# Mutating a minibinder against peptide chain release factor 1

A tyrosine sat beside a glutamate and one helical turn from a leucine, ringed by side chains from the starting binder. It belonged to the target, peptide chain release factor 1 from a Paludibacteraceae bacterium. All structures and binding outcomes here were computed rather than measured.

Target sequence: MTREDLLMEIQNCDEMLYTTAEANLMLEYQASVKSFVPRNEEEAEACKKLIADFGELSKMILELEDRIELTANNVVEPTKSEIEDLRKLFDKIESKDFDATDMYENLIGEQI

Starting binder, 79 residues: MTLDEEVEALAEYLISVVRDFKENGKPERSGRTHFSKDEMRVIMEAKDVFIEQAKKGATEEEIFEALLKEIRKELEKMQ

The two are predicted to dock like this:
Amino acid sequence: MTREDLLMEIQNCDEMLYTTAEANLMLEYQASVKSFVPRNEEEAEACKKLIADFGELSKMILELEDRIELTANNVVEPTKSEIEDLRKLFDKIESKDFDATDMYENLIGEQI
Amino acid sequence: MTLDEEVEALAEYLISVVRDFKENGKPERSGRTHFSKDEMRVIMEAKDVFIEQAKKGATEEEIFEALLKEIRKELEKMQ
């Protein structure tokens, strides 16, 4: 992994964090002020899960940014194992972000 | 940027996200706001205060004042 690659990953994490934080805020706000009212128990459970998932994603993204920053600033070049672990965490976060975003859009429709 | 200016910028960001949603059905950010990782952590903590106040029926002005207080507290911890 080059220094340029590490800087790109930090930028991608920042973009995901903004999107995740905004979605989390919006969904919690809508539920809290009752501007979104679930039509059935399935929607109510999906809303609760989404709020939890966006909160977890935000924490995972911040953790990944911390690890990337520490790796980029280390005097010793990272091992292949360390790079692979970062890639796995990033791929996991991207997959969860995609799934959560898809569920949010299905739940809220065009109200983003 | 002074501490006061930073506190106001973070509080205004949170208010603007919800205000844009209420007015336009979605957040309308045309350019990326350049908050640091530490500032985003503060935003995540302040979000909980926003939601708590909104549940109590607080006005936008009351929420903004609560956010200023919480954000200043969190930023001061990082110094």

That tyrosine was the target's Tyr29. Its helix also presented Tyr18, Glu22, Leu25, Met26 and Glu28, while the target's Glu65, Asp66 and Glu69 formed an acidic patch. The binder met this surface with helix 1, helix 2 and their connecting loop. Each round mutated the working design, meaning the best binder so far, and was compared with it.

## Round 1: asparagine in place of Tyr13

The binder's Tyr13, in helix 1, lay against the target's Tyr18 and hydrogen-bonded to its Glu22. It was changed to asparagine, and the predicted result was impaired binding. No reliable pose emerged, but asparagine was probably too short to replace the ring. Tyr13 stayed.

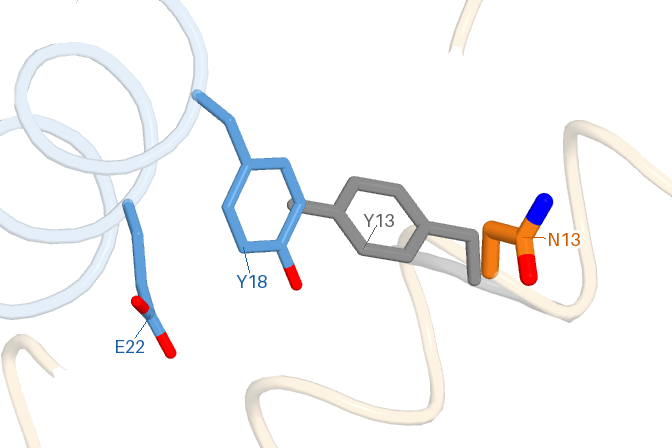
Asparagine (orange) in place of Tyr13 (gray), with the target's Tyr18 and Glu22 (blue). Each close-up shows one of several predicted models, with close polar atoms joined by dashes; the description keeps to bonds found in a majority of the models.

## Round 2: phenylalanine in place of Ile51

In binder helix 2, Ile51 touched the target's Glu28 and Tyr29. With phenylalanine there, predicted binding fell. The pose was uncertain, though the ring may have been too bulky. Ile51 was retained.

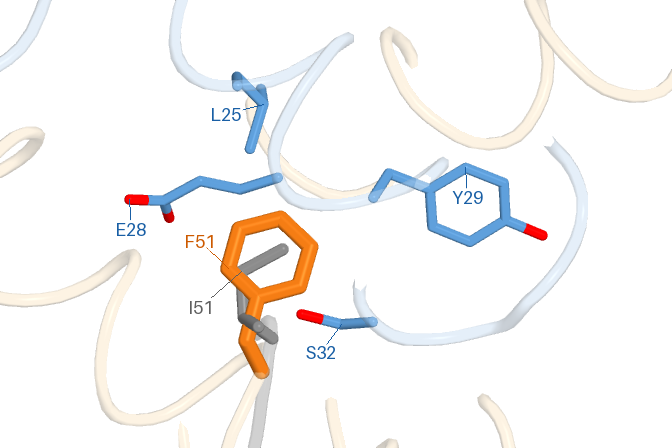
Phenylalanine in place of Ile51, with the target's Leu25, Glu28, Tyr29 and Ser32.

## Round 3: tyrosines in place of Phe35 and Phe50

The binder's loop residue Phe35 made a backbone hydrogen bond to the target's Tyr18, and Phe50 in helix 2 rested on the target's Leu25 and Tyr29. When both became tyrosine, computed binding went down. The complex could not be modelled reliably, and neither added hydroxyl could be blamed alone. Both mutations were dropped.

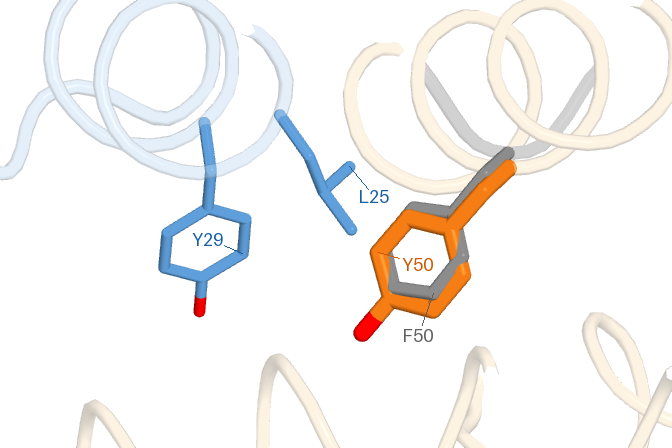
Tyrosine in place of Phe50, with the target's Leu25 and Tyr29.

## Round 4: valines in place of Ile15 and Met40

Ile15 in binder helix 1 had no lasting target contact, while Met40 in helix 2 touched the target's Leu17 and Tyr18. The sequence containing both valines was predicted to bind more tightly and became the working design.

Val15 likewise made no steady contact, and Val40 touched the target's Leu17. Elsewhere, the binder's Leu14, Phe21 and Pro27 gained the target's Leu25, Tyr29 and Met26, respectively, while the binder's Val17 and Lys22 lost contacts. Smaller side chains may have let the binder resettle, though neither mutation was tested alone.

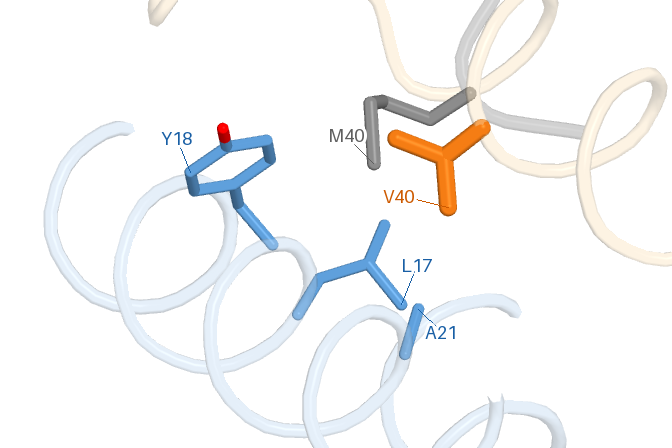
Valine in place of Met40, with the target's Leu17, Tyr18 and Ala21.

## Round 5: arginine in place of Lys26

Lys26, in the binder's loop, grazed the target's Glu110. Arginine was substituted, and a predicted impairment followed. It only brushed the target's Tyr104 and Ile112, and the binder's Leu14 lost the target's Leu25. The faint local contacts did not explain the result. Lys26 stayed.

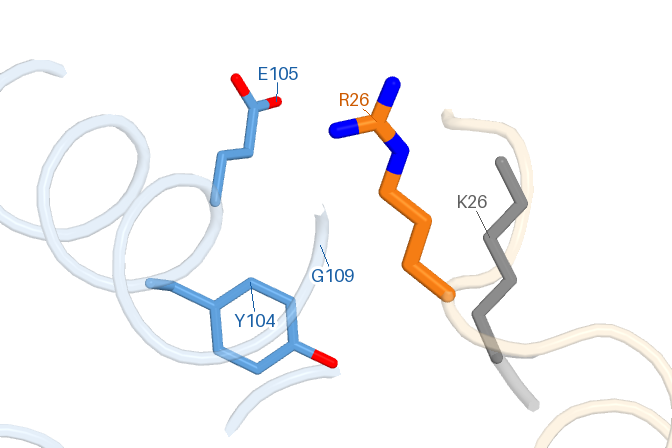
Arginine in place of Lys26, the old binder overlaid on the new pose, with the target's Tyr104, Glu105 and Gly109.

## Round 6: methionine in place of Phe21

The binder's Phe21, in helix 1, packed against the target's Tyr29 and Gln30. With methionine in place, predicted binding fell sharply. No dependable pose was found, but a flexible chain plausibly made a poor substitute for a flat, rigid ring. Phe21 was kept.

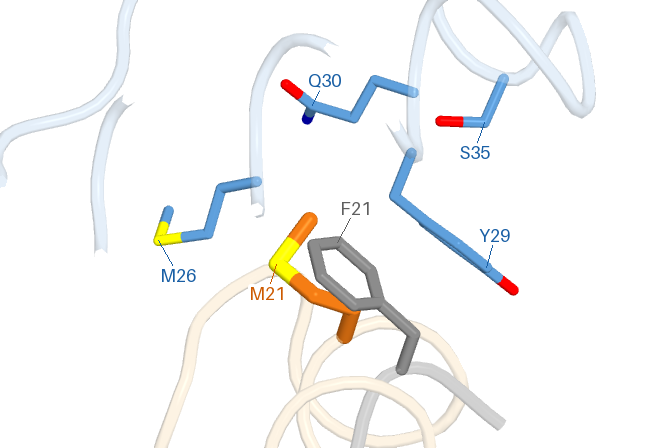
Methionine in place of Phe21, with the target's Met26, Tyr29, Gln30 and Ser35.

## Round 7: tyrosine in place of Pro27

Pro27, in the binder's loop, touched the target's Met26. When it became tyrosine, computed binding went up greatly, and the mutation was carried forward.

Tyr27 kept that contact and also packed against and hydrogen-bonded to the target's Glu22. The binder's Thr33 gained a backbone hydrogen bond to the target's Tyr18, and binder helix 2 added packing. The ring probably covered more surface while bringing its hydroxyl within reach of the carboxylate.

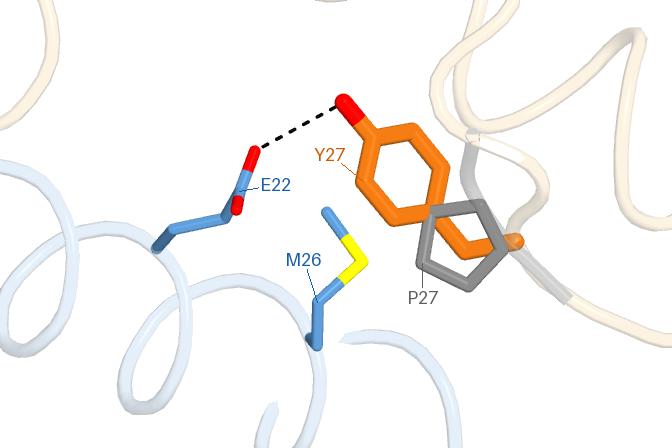
Tyrosine in place of Pro27, with the target's Glu22 and Met26.

## Round 8: alanine in place of Phe50

The binder's Phe50 lay across the target's Leu25 and Tyr29. The sequence containing alanine was predicted to bind far more loosely and was set aside. Its placement was uncertain, but removing the ring likely left a gap in the hydrophobic packing.

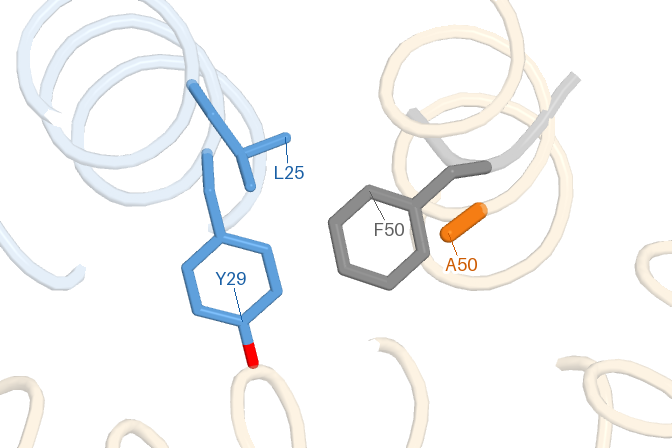
Alanine in place of Phe50, overlaid on the earlier design's pose, with the target's Leu25 and Tyr29.

## Round 9: tyrosine in place of Phe50

The binder's Phe50, still against the target's Leu25 and Tyr29, was changed to tyrosine, this time alone. A large predicted impairment followed, with no trustworthy pose. The hydroxyl may have been crowded or buried without a partner. Phe50 remained.

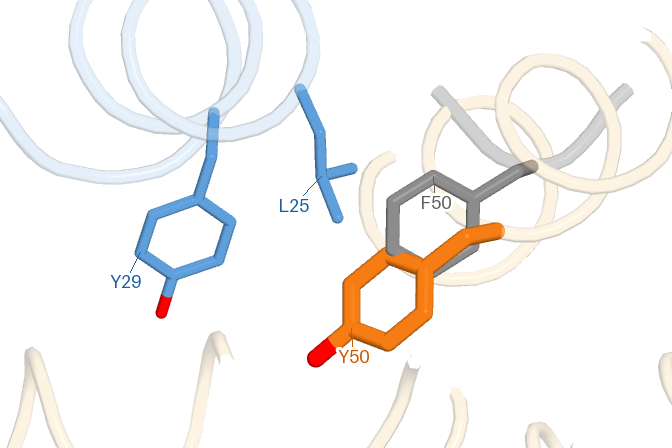
Tyrosine in place of Phe50, with the target's Leu25 and Tyr29.

## Round 10: leucine in place of Arg32

Arg32, in the binder's loop, lay against the target's Tyr18 and Glu22, hydrogen-bonding to the former and forming a salt bridge with the latter. With leucine there, predicted binding rose, and the mutation joined the working design.

Leu32 nestled against the target's Tyr18, Ala21 and Glu22. The backbone hydrogen bond to that tyrosine passed from the binder's Thr33 to Phe35, and the binder's Arg29 lost its own salt bridge to the target's Glu22. Compact nonpolar packing apparently outweighed the ion pairs, which often contribute little when exposed to water.

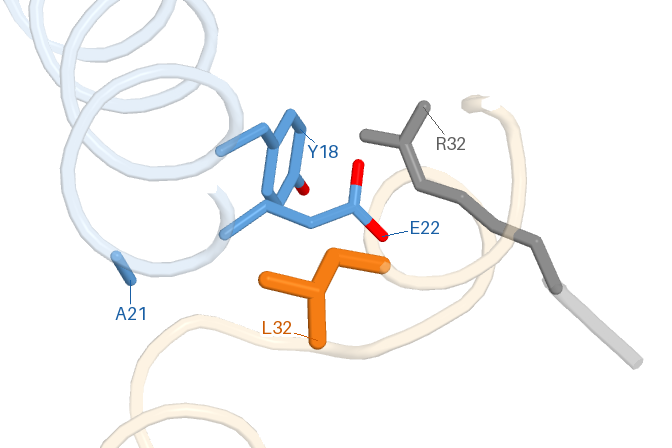
Leucine in place of Arg32, the old binder overlaid on the new pose, with the target's Tyr18, Ala21 and Glu22.

## Round 11: asparagine in place of Lys37

Lys37, in binder helix 2, touched the target's Glu65 and formed salt bridges with its Asp66 and Glu69. When asparagine replaced it, computed binding went down. Asn37 touched the target's Leu62 and hydrogen-bonded to its Glu65, but a neutral amide probably suited this acidic patch less than a positive charge. Lys37 stayed.

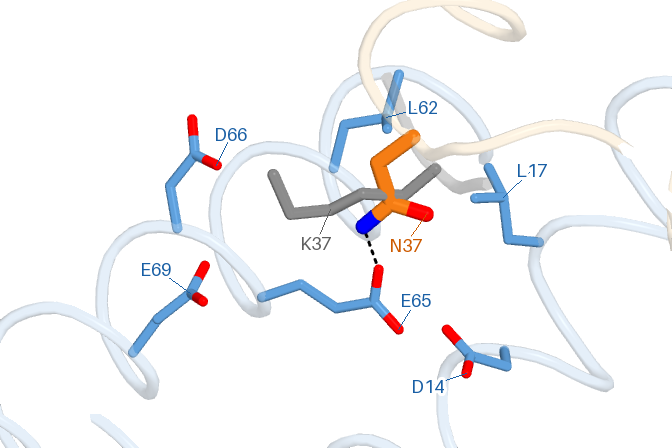
Asparagine in place of Lys37, with the target's Leu62, Glu65, Asp66 and Glu69.

## Round 12: glutamate in place of Arg41

Arg41, a turn further along binder helix 2, touched the target's Leu62 and formed a salt bridge with its Asp66. The glutamate variant was predicted to bind more loosely and was dropped. Glu41 kept the packing but lost the bridge, and the acidic patch likely repelled it.

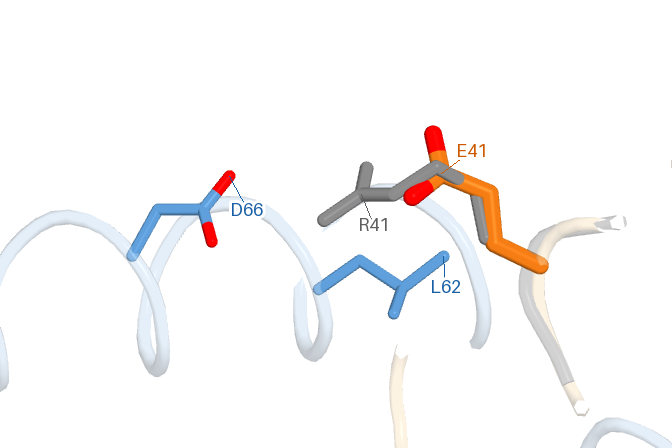
Glutamate in place of Arg41, with the target's Leu62 and Asp66.

## Round 13: methionine in place of Leu14, lysine in place of Ile51

Leu14, in binder helix 1, touched the target's Leu25, and the binder's Ile51 met the target's Glu28 and Tyr29. Both were mutated, and the predicted consequence was severe impairment. There was no reliable pose to explain the loss or divide it between the mutations. Neither was kept.

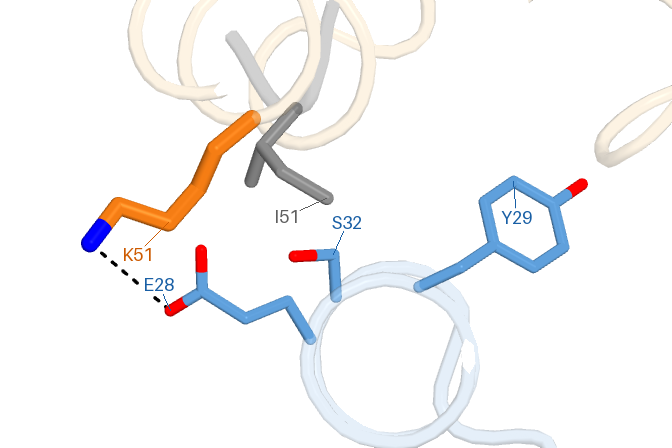
Lysine in place of Ile51, with the target's Glu28, Tyr29 and Ser32.

## Round 14: lysine in place of Ile51

The binder's Ile51, against the target's Glu28 and Tyr29, was now mutated alone. With lysine in place, predicted binding fell steeply. Lys51 formed a salt bridge with the target's Glu28 but lost contact with its Tyr29, as did the binder's Val17 and Phe21. The ion pair seemingly could not repay that packing, and Ile51 stayed.

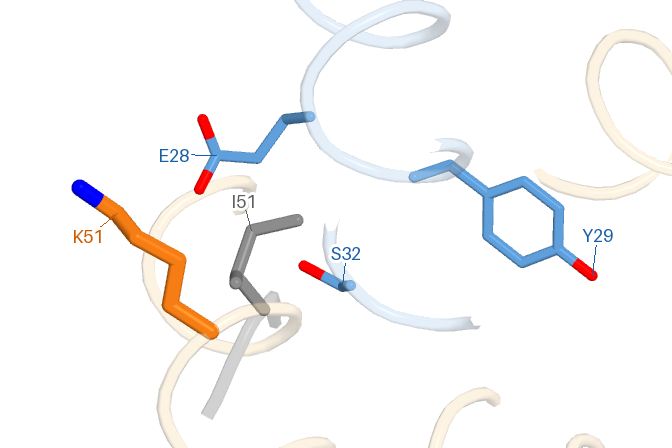
Lysine in place of Ile51, with the target's Glu28, Tyr29 and Ser32.

## Round 15: glutamate in place of Val18, threonine in place of Ile51

The binder's Val18, in helix 1, and Ile51 touched the target's Tyr29, with Ile51 also meeting the target's Glu28. When both were replaced, computed binding went far down. Glu18 still touched the tyrosine, whereas Thr51 kept only the target's Glu28. More polar surroundings probably suited the ring poorly, though neither mutation was isolated. Both were discarded.

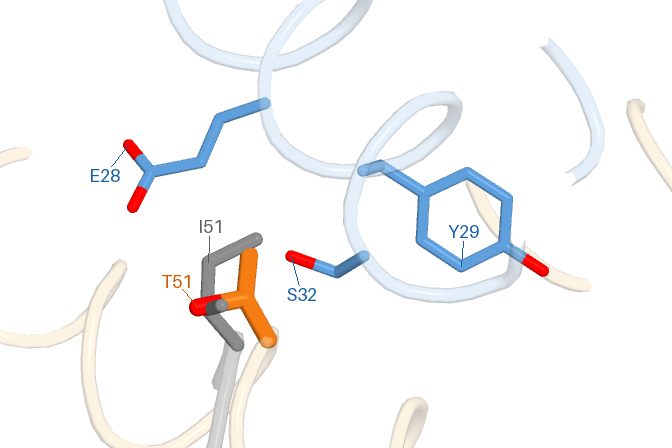
Threonine in place of Ile51, with the target's Glu28, Tyr29 and Ser32.

## Round 16: leucine in place of Tyr13, methionine in place of Phe21

The binder's Tyr13 hydrogen-bonded to the target's Glu22 and touched its Leu25, while the binder's Phe21 met the target's Tyr29 and Gln30. The doubly mutated sequence was predicted to bind much more loosely and was dropped.

Leu13 had no stable contact, and Met21 touched the target's Met26, Tyr29 and Gln30. Since methionine alone had been costly earlier, the lost hydrogen bond was not necessarily the cause.

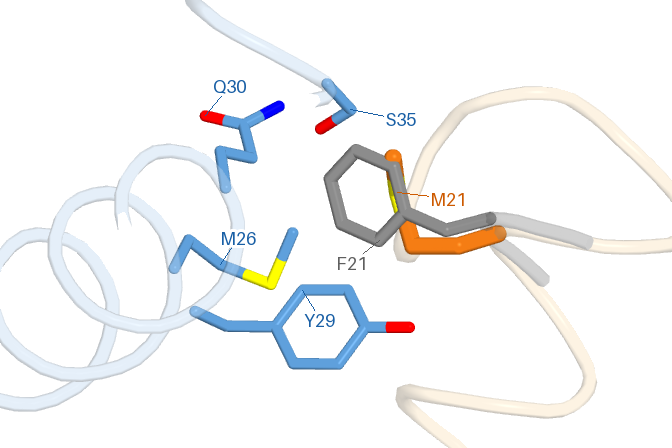
Methionine in place of Phe21, with the target's Met26, Tyr29, Gln30 and Ser35.

## Round 17: threonine in place of Lys47

Lys47, in binder helix 2, lay along the target's Leu25, hydrogen-bonded to its Asn24 and formed a salt bridge with its Glu28. Threonine was substituted, and a large predicted impairment followed. The pose was unresolved, but threonine presumably lacked the necessary reach and charge. Lys47 was retained.

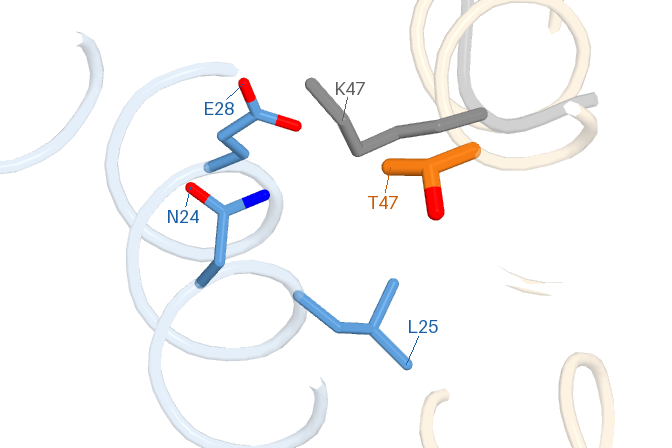
Threonine in place of Lys47, with the target's Asn24, Leu25 and Glu28.

## The design with Val15, Tyr27, Leu32 and Val40

The best design came from round 10 and was predicted to bind far better than the start. It carried valines in place of Ile15 and Met40, tyrosine in place of Pro27 and leucine in place of Arg32.

Final sequence: MTLDEEVEALAEYLVSVVRDFKENGKYERSGLTHFSKDEVRVIMEAKDVFIEQAKKGATEEEIFEALLKEIRKELEKMQ

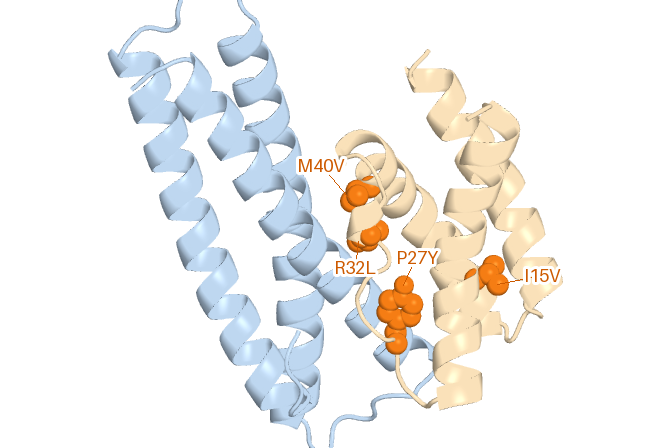
The final complex, with the target pale blue, the binder pale orange and the mutated side chains as orange spheres.

Around the target's Leu25 and Tyr29, the predictions favored closely fitted nonpolar side chains: phenylalanine at binder positions 21 and 50, and isoleucine at 51. Near the target's Tyr18 and Glu22, they favored tyrosine at binder positions 13 and 27, and leucine at 32. Long, positive side chains were preferred at binder position 47, facing the target's Glu28, and at 37 and 41, facing its acidic patch.

The predictions argued against removing those charges, giving up the rings at binder positions 13, 21 or 50, or adding bulk or polarity beside the target's Tyr29, even in exchange for a salt bridge.